The target was GlcG, a Glc operon protein from Comamonadaceae, and the sequence used may represent just one domain of it.

Target sequence: MTKREPGLRLTSNQAQQLVQNAIAAGLGEGLAVSAAVVDSSGHLLAFGRADEAFLGSIDASMAKARTAVYFRRDTGAMQRALEQGKTAYLALTGALPLEGGVPLHAGDSVVGGLGISGASSMQDGTLARAAASFMSGLGEHGA

The binding site combined helical and loop segments with a small piece of strand, offering aromatic and aliphatic side chains alongside basic residues and accessible backbone groups. The binder was a helical miniprotein of 71 residues.

Starting binder sequence: MTDFEKAVAEFRRLYRQLKAAYDDEKRVEIVLTLRRIIALAYESGDKKEKRLANKLFDDAVDMLDEVLAEQ

Folding the sequences together gives this model.
């Protein structure tokens, strides 16, 4: 097995770095967010909350991370479909179809999900995609 | 039948039933079955299975959007 093939998994340390990077990036823009990283099965690997993050962001960040993994897609795409009248997205069991959730990739594999909540939908999504891009660099060299 | 093939068959059965007569419990069932189909496709890495999983996701959303609008 190559170091980037099916045996590759998101480590707890990588998940924690992604969370801290997301929170730090938010604080650098005056935003207080919660960030959660789940594995490819939707189980929590890491969570962090900026001190001033709204309490509702805690569960929302975890739900966005899980949703991105359950459906292997950016939850912003789900929110846009909902806004265009696809109300069935509200009926997807276990989904929070709100921007801020993204799948985490190692090559062609989805190895986890990241969810961010606490700012506007657009700001949550921007922070999530930026934090996920850091994963690309880490996936080749580890921690 | 593989687990993926079994899950797809169950999805198609539920799809037909929901299209004929909407039921909240069957809606929950088809969504959970869809989540299982997606997970199995991505665990295998098979591109044909991933494409089918994505198509079935779209089919489910379109069908639910139609039948829920009629309630």
């Amino acid at each position: 097995m190559t170091k980037r093939e099916p045996g590759l998994r998101l480590t707890s340390n990588q998940a924690q770095q992604l969370v801290q990077n997301a929170i730090a990036a938010g604080l650098g823009e005056g935003l207080a967010v919660s960030a959660a990283v789940v594995d490819s099965s939707g189980h929590l690997l890491a969570f962090g909350r900026a001190d001033e993050a709204f309490l509702g962001s805690i569960d929302a960040s975890m739900a966005k991370a899980r949703t991105a993994v359950y459906f292997r897609r950016d939850t912003g795409a789900m929110q846009r479909a909902l806004e265009q009248g696809k109300t069935a997205y509200l009926a997807l069991t276990g989904a929070l179809p709100l921007e801020g959730g993204v799948p985490l990739h190692a090559g062609d594999s989805v190895v986890g999900g990241l969810g961010i909540s606490g700012a506007s939908s657009m700001q949550d999504g921007t922070l999530a995609r930026a934090a996920a891009s850091f994963m690309s660099g880490l996936g080749e060299h580890g921690a | 039948m593989t687990d993926f093939e079994k899950a797809v068959a169950e999805f198609r059965r539920l799809y037909r039933q929901l299209k004929a007569a909407y039921d909240d419990e069957k809606r929950v069932e088809i969504v959970l079955t869809l989540r299982r189909i997606i997970a199995l496709a991505y665990e295998s890495g098979d591109k044909k299975e991933k494409r089918l999983a994505n198509k079935l996701f779209d089919d489910a959303v379109d069908m639910l959007d139609e039948v829920l609008a009629e309630q």

On the binder's second helix, Arg27, Val31, Arg35, Ile38 and Tyr42 lay along target residues Ala91 to Thr93, Tyr70 to Arg72, and Val110. On its third helix, Asn54, Phe57, Val61, Asp62 and Asp65 met target Phe71, Arg73, Lys86 to Tyr89, and Leu92.

All structures and binding effects described here came from computation, not experiment. Each variant was made by mutating the best binder so far, called the reference, and was compared with it.

## Variant 1: K50Y and D62M

K50Y replaced a binder lysine that grazed target Asp108, and D62M removed an aspartate that formed a salt bridge with target Lys86. The pair scored far below the starting design. No reliable binding pose emerged. Losing the charge pair may have contributed, but its effect could not be separated from that of the new tyrosine.

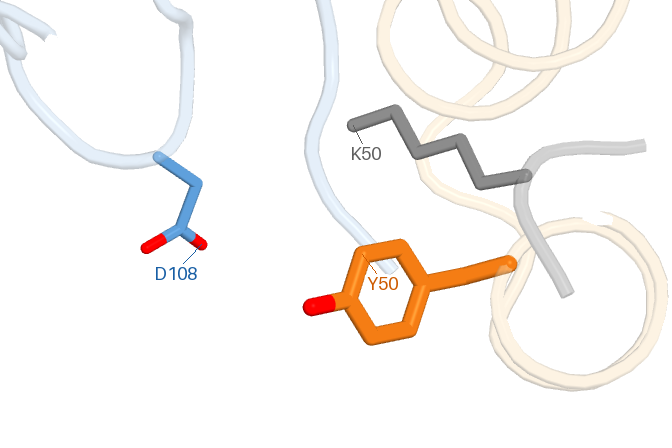
K50Y is shown near target Asp108, with the old side chain in gray, the new one in orange and the target in blue. Dashes in these pictures mark polar contacts in a single prediction; the text counts only contacts that most of the models share.

## Variant 2: V61I

Binder Val61, which rested against target Tyr89, was lengthened by one carbon to isoleucine. Predicted binding was about the same, and the reference stood. Ile61 reached target Lys86, Ala88 and Leu92 as well as Tyr89, but binder Arg35 lost its hydrogen bond to the backbone of target Thr93. The gain and the loss may have cancelled.

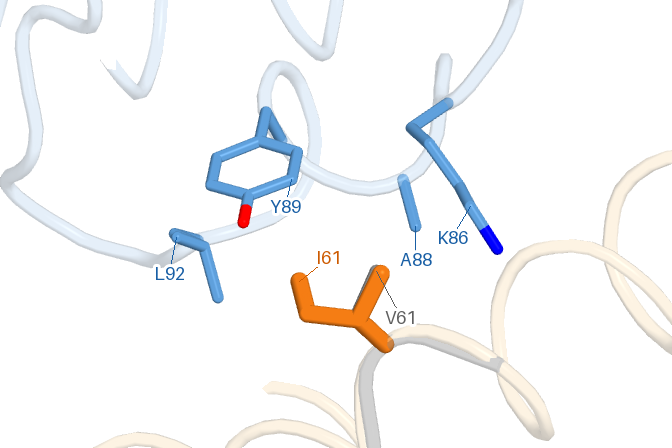
V61I is shown with target Lys86, Ala88, Tyr89 and Leu92.

## Variant 3: Y42N

Y42N put a small amide in place of the binder ring lying against target Arg72 and Val110. The variant scored roughly level with the reference and was not kept. Asn42 retained both neighbors and hydrogen-bonded to the Val110 backbone. Elsewhere, binder Val31 gained contact with target Phe71, and binder Lys50 bonded to the backbone of target Asp108. The ring seemed dispensable, perhaps because these interactions compensated.

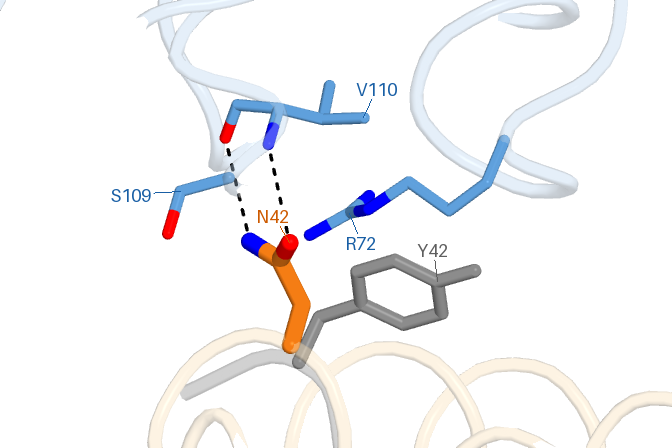
Y42N is shown beside target Arg72, Ser109 and Val110.

## Variant 4: F57M and L68V

Binder Phe57, seated among target Phe71, Arg73, Tyr89 and Leu92, became methionine, while Leu68, just within reach of target Ala91, became valine. Together the mutations were expected to hurt badly. The complex could not be modelled with confidence. A flexible methionine might fill that aromatic pocket less well than a flat ring, although the shorter residue at 68 could also have mattered.

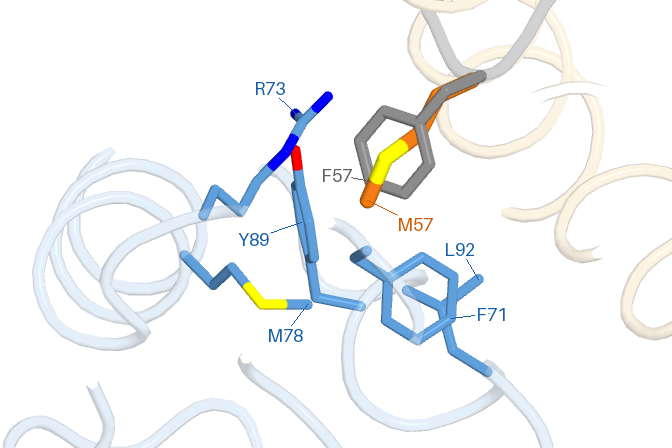
F57M is shown among target Phe71, Arg73, Met78, Tyr89 and Leu92.

## Variant 5: R35E and F57V

R35E reversed the charge of a binder arginine that lay across target Tyr70 and Phe71 and hydrogen-bonded to the Thr93 backbone. F57V removed the ring from the neighboring pocket. This variant was expected to be a far weaker binder, and its placement was uncertain. Glutamate cannot donate arginine's hydrogen bond, and valine fills much less space than phenylalanine, so either could have been responsible.

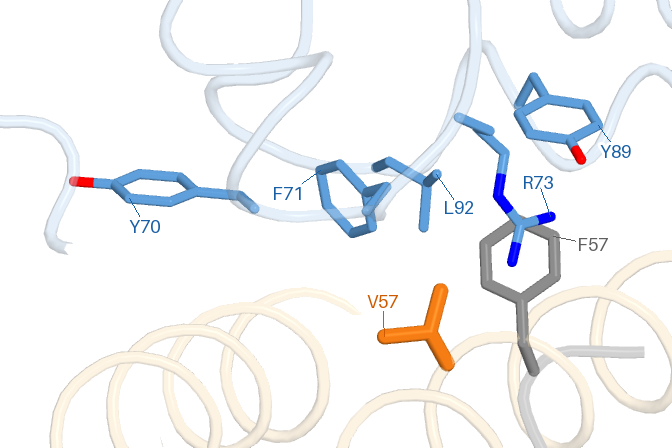
F57V is shown with target Tyr70, Phe71, Arg73, Tyr89 and Leu92.

## Variant 6: L68A

Near the end of the binder's third helix, Leu68, which only brushed target Ala91, was trimmed to alanine. The result scored below the reference. Ala68 made no lasting target contact, and binder Arg27 no longer packed against Ala91. The leucine may therefore have supported this edge of the interface more than its own light contact suggested.

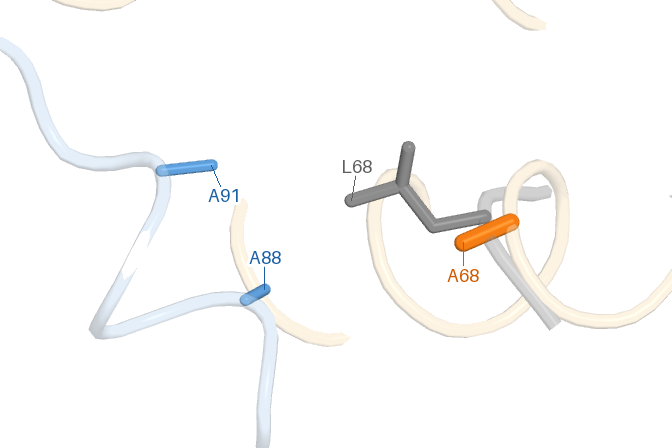
L68A is shown near target Ala88 and Ala91.

## Variant 7: D65Q

Binder Asp65 sat against target Lys86 and Ala88 and hydrogen-bonded to both the backbone and side chain of Thr87. Changing it to glutamine was expected to help, and this variant became the reference.

Gln65 kept the packing and formed hydrogen bonds to the backbone of target Gly85, Thr87 and Ala88, although the salt bridge from binder Asp62 to target Lys86 was lost. Glutamine reaches farther than aspartate and can both donate and accept hydrogen bonds, which probably suited this stretch of backbone.

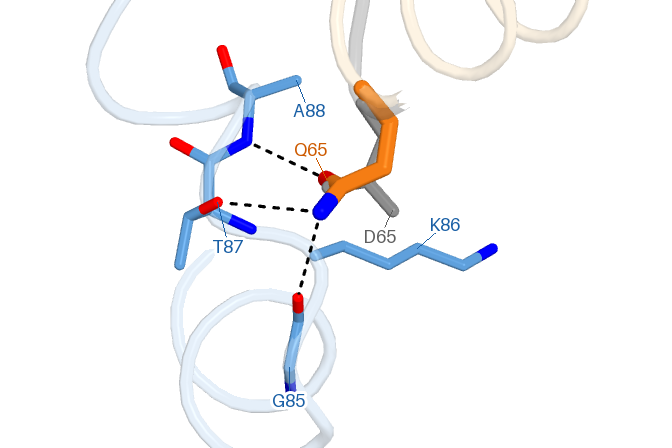
D65Q is shown against target Gly85, Lys86, Thr87 and Ala88.

## Variant 8: Q65H

Histidine was tried in place of the binder's new Gln65, with its bonds to the backbone of target Gly85, Thr87 and Ala88. A weaker binder was predicted, so glutamine stayed. His65 only skimmed target residues 85 to 88. Although histidine can also donate and accept hydrogen bonds, its rigid ring presumably could not reproduce the amide's geometry.

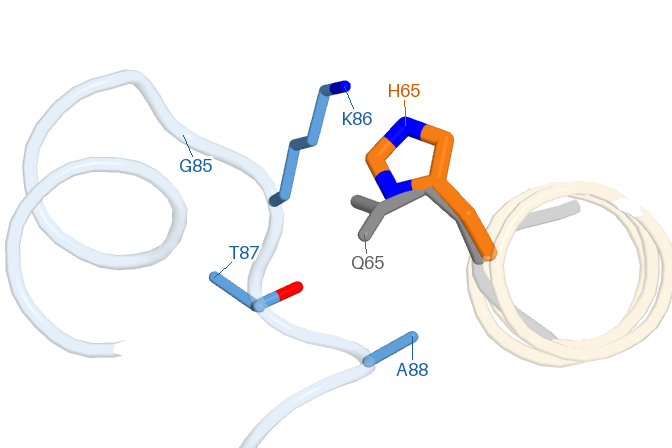
Q65H is shown with target residues Gly85 through Ala88.

## Variant 9: E10K

E10K reversed a charge on the binder's first helix, where Glu10 had no consistent contact with the target. It scored above the reference and was carried forward with D65Q. Lys10 also stayed clear of the target, but the salt bridge between binder Asp62 and target Lys86 returned. Any influence was probably indirect, and the contacts did not reveal its route.

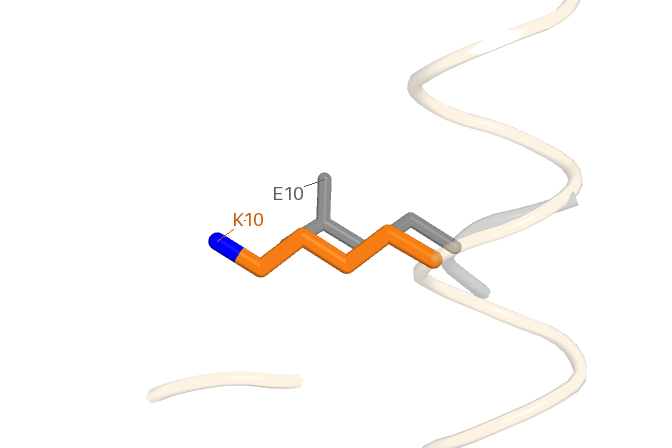
E10K is shown with no target residue close enough to draw.

## Variant 10: L64M and Q65M

Methionines replaced binder Leu64, which lightly touched target Ala88, and Gln65, which bonded to target Gly85, Thr87 and Ala88. The combination was expected to hurt severely and gave no dependable pose. Methionine has about the reach of glutamine but lacks its amide, making lost hydrogen bonds a plausible cause. A contribution from L64M could not be excluded.

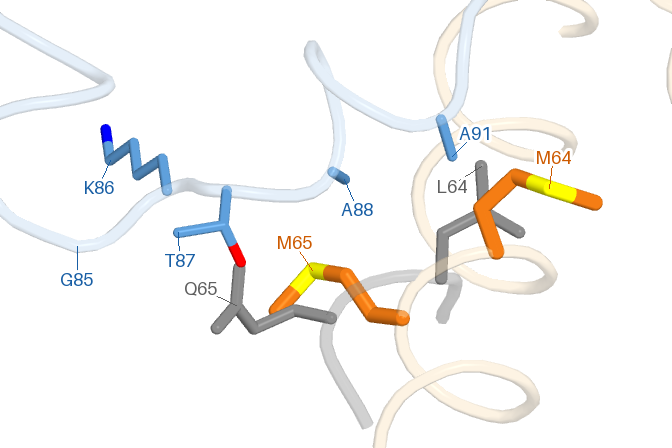
Q65M and L64M are shown with target Gly85 through Ala88, and Ala91.

## Variant 11: L18I and R35M

L18I altered a first-helix residue with no regular target partner, while R35M replaced the binder arginine that engaged target Tyr70, Phe71 and the Thr93 backbone. This design scored far below the reference, with no convincing bound arrangement. Methionine could mimic the arginine's hydrocarbon stem but not its charged, hydrogen-bonding tip. The branched isoleucine might also have disturbed the fold, and this variant alone could not distinguish the two.

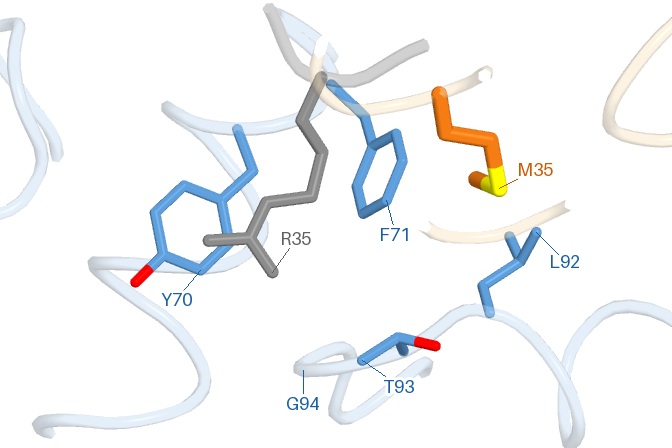
R35M is overlaid on the earlier design's pose, with target Tyr70, Phe71, Leu92, Thr93 and Gly94.

## Variant 12: R27I and Y42M

In the reference, binder Arg27 leaned on target Ala91 and hydrogen-bonded to Thr93, and binder Tyr42 covered target Arg72 and Val110. With isoleucine and methionine in their places, the design was expected to be a much weaker binder. Its contacts could not be assigned reliably. Since position 42 had tolerated asparagine, losing Arg27 was the likelier cause, though methionine need not behave like asparagine.

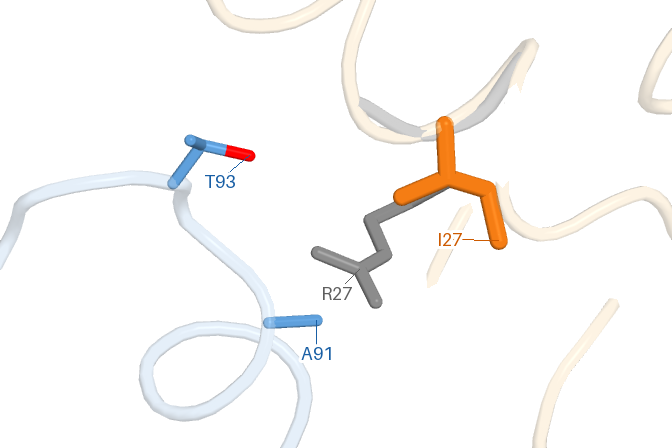
R27I is laid onto the earlier design's pose beside target Ala91 and Thr93.

## Variant 13: L18I

L18I was next made alone, at a binder position that lay outside the interface. It was expected to make little difference and was not adopted. Ile18 likewise had no stable target contact. This neutral result pointed to R35M as the main source of the large drop in variant 11, suggesting that hydrophobic bulk alone could not substitute for Arg35.

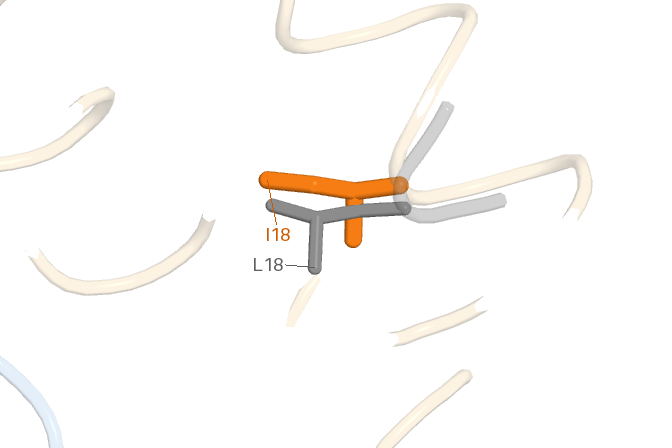
L18I is shown without target residues, none being near enough.

## Variant 14: D23T and E70R

D23T changed a binder loop residue and E70R one at the end of the third helix, neither in steady contact with the target. The pair scored above the reference and joined D65Q and E10K. The new side chains did not engage the target either, so contacts left the gain unexplained. Like E10K, both made the binder's net charge more positive, but local effects on the loop or helix were also possible.

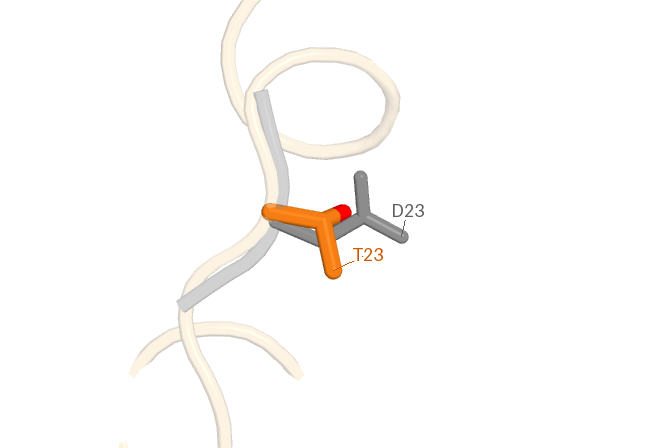
D23T is shown with no target residue within drawing range.

## Variant 15: R27K and L64F

Lysine replaced binder Arg27, the partner of target Ala91 and Thr93, and phenylalanine replaced binder Leu64, at the fringe of target Ala88. Predicted binding fell far below that of the reference, and no trustworthy pose was found. Lysine keeps the charge but may have lacked arginine's reach and bonding geometry. Alternatively, the larger ring at 64 may have crowded the interface.

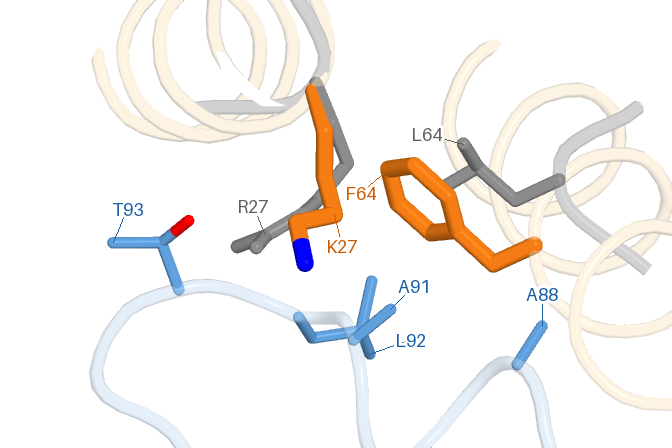
R27K and L64F are overlaid on the earlier design's pose, with target Ala88, Ala91, Leu92 and Thr93.

## Variant 16: F57W and Q65I

F57W enlarged the binder ring held among target Phe71, Arg73, Tyr89 and Leu92, while Q65I removed the amide bonded to target Gly85, Thr87 and Ala88. These mutations were expected to hurt greatly, and the binding mode was left unresolved. Tryptophan may have been too large for the pocket, and isoleucine's side chain cannot form hydrogen bonds. Neither effect was isolated.

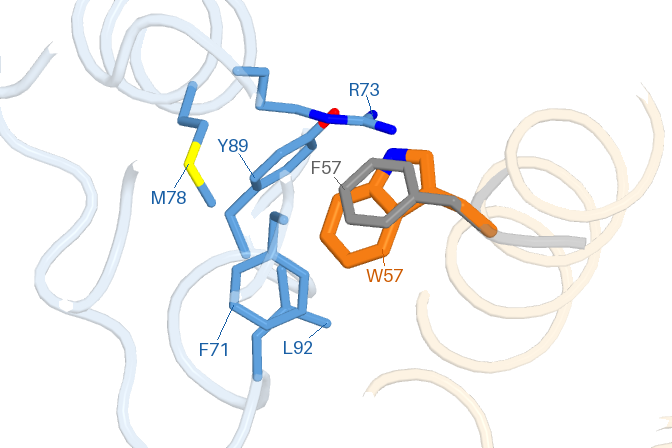
F57W is placed on the earlier design's pose among target Phe71, Arg73, Met78, Tyr89 and Leu92.

## Variant 17: R27N and R35L

Both binder arginines that bonded to target Thr93 were exchanged: Arg27, beside target Ala91, for asparagine, and Arg35, over target Tyr70 and Phe71, for leucine. The variant scored far below the reference and could not be placed with confidence. The shorter side chains probably failed to preserve the links to Thr93, in keeping with earlier variants lacking either arginine.

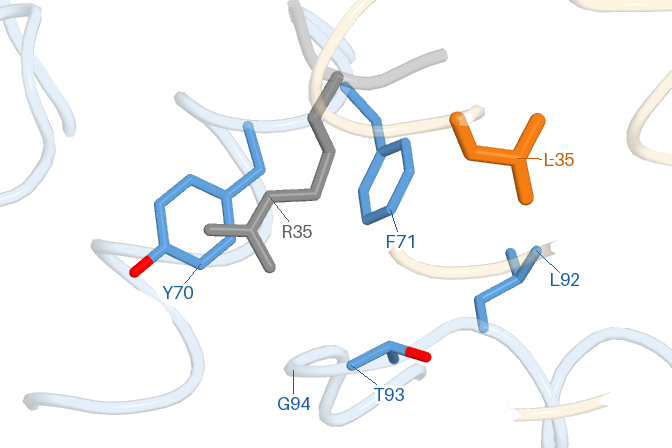
R35L is laid onto the earlier design's pose near target Tyr70, Phe71, Leu92, Thr93 and Gly94.

## Variant 18: V61D

V61D introduced a negative charge where binder Val61 met the ring of target Tyr89. This single mutation was expected to give a far weaker binder. No well-defined complex was obtained. Because isoleucine had been tolerated here, the likely problem was the cost of stripping water from a carboxylate in a nonpolar contact, perhaps compounded by aspartate's poor fit to helices.

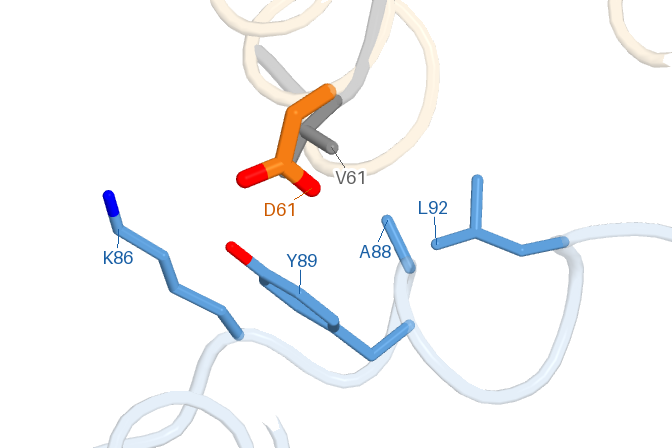
V61D is overlaid on the earlier design's pose with target Lys86, Ala88, Tyr89 and Leu92.

## Variant 19: I30L and K50I

Binder Ile30, on the second helix with no persistent target contact, became leucine, and Lys50, marginally touching target Asp108, became isoleucine. The two together were expected to help, and both were kept. Neither new residue held a contact with the target, so the interface offered no direct explanation. Better helix stability or packing within the binder was possible, but neither mutation could be credited alone.

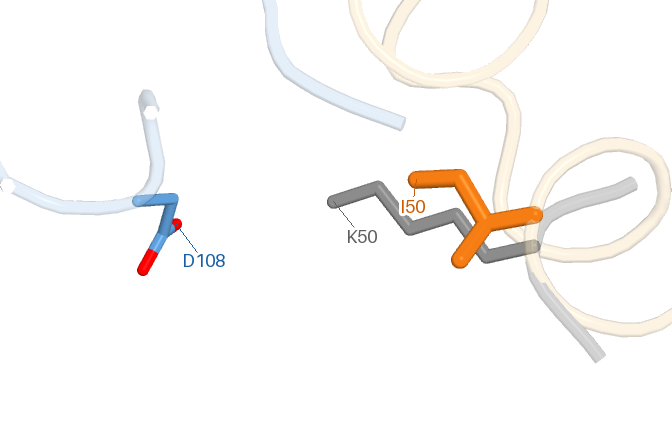
K50I is shown near target Asp108.

## The final design

Variant 19 was the best design overall and scored far above the start. It carried E10K, D23T, I30L, K50I, D65Q and E70R. Its interface was predicted with confidence, and among the mutated residues only Gln65 made steady contact with the target.

Final binder sequence: MTDFEKAVAKFRRLYRQLKAAYTDEKRVELVLTLRRIIALAYESGDKKEIRLANKLFDDAVDMLQEVLARQ

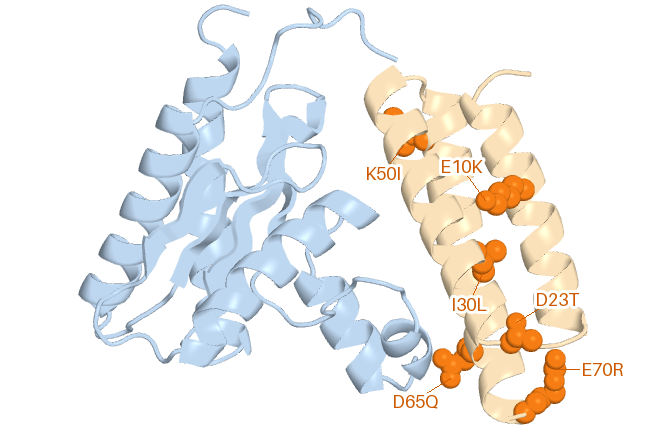
The whole final complex is shown with the target in pale blue, the binder in pale orange and side chains that differ from the start as orange spheres.

## What the target wanted from a binder

The predictions favored a nonpolar center bordered by hydrogen bonds. At the center, binder Phe57 sat among target Phe71, Arg73, Tyr89 and Leu92, with binder Val31 and Ile38 also covering Phe71. Binder position 61, against target Tyr89, suited an aliphatic residue such as valine or isoleucine.

At the border, they favored glutamine at binder position 65 for the backbone of target Gly85, Thr87 and Ala88, and arginines at 27 and 35 for target Thr93, with firmer evidence for Arg35. Binder Asn54 bonded to target Arg73 but was never varied, and position 42 accepted tyrosine or asparagine. Other predicted gains came from outside the contact surface, including replacements of acidic residues, for reasons that remained unclear.

The predictions argued most directly against aspartate at binder position 61, methionine at 35, histidine at 65 and alanine at 68. Every variant that replaced Phe57 or Arg27, or made position 65 nonpolar, also scored far lower. Those mutations always came with a second one, so avoiding them was a sensible precaution rather than an established rule.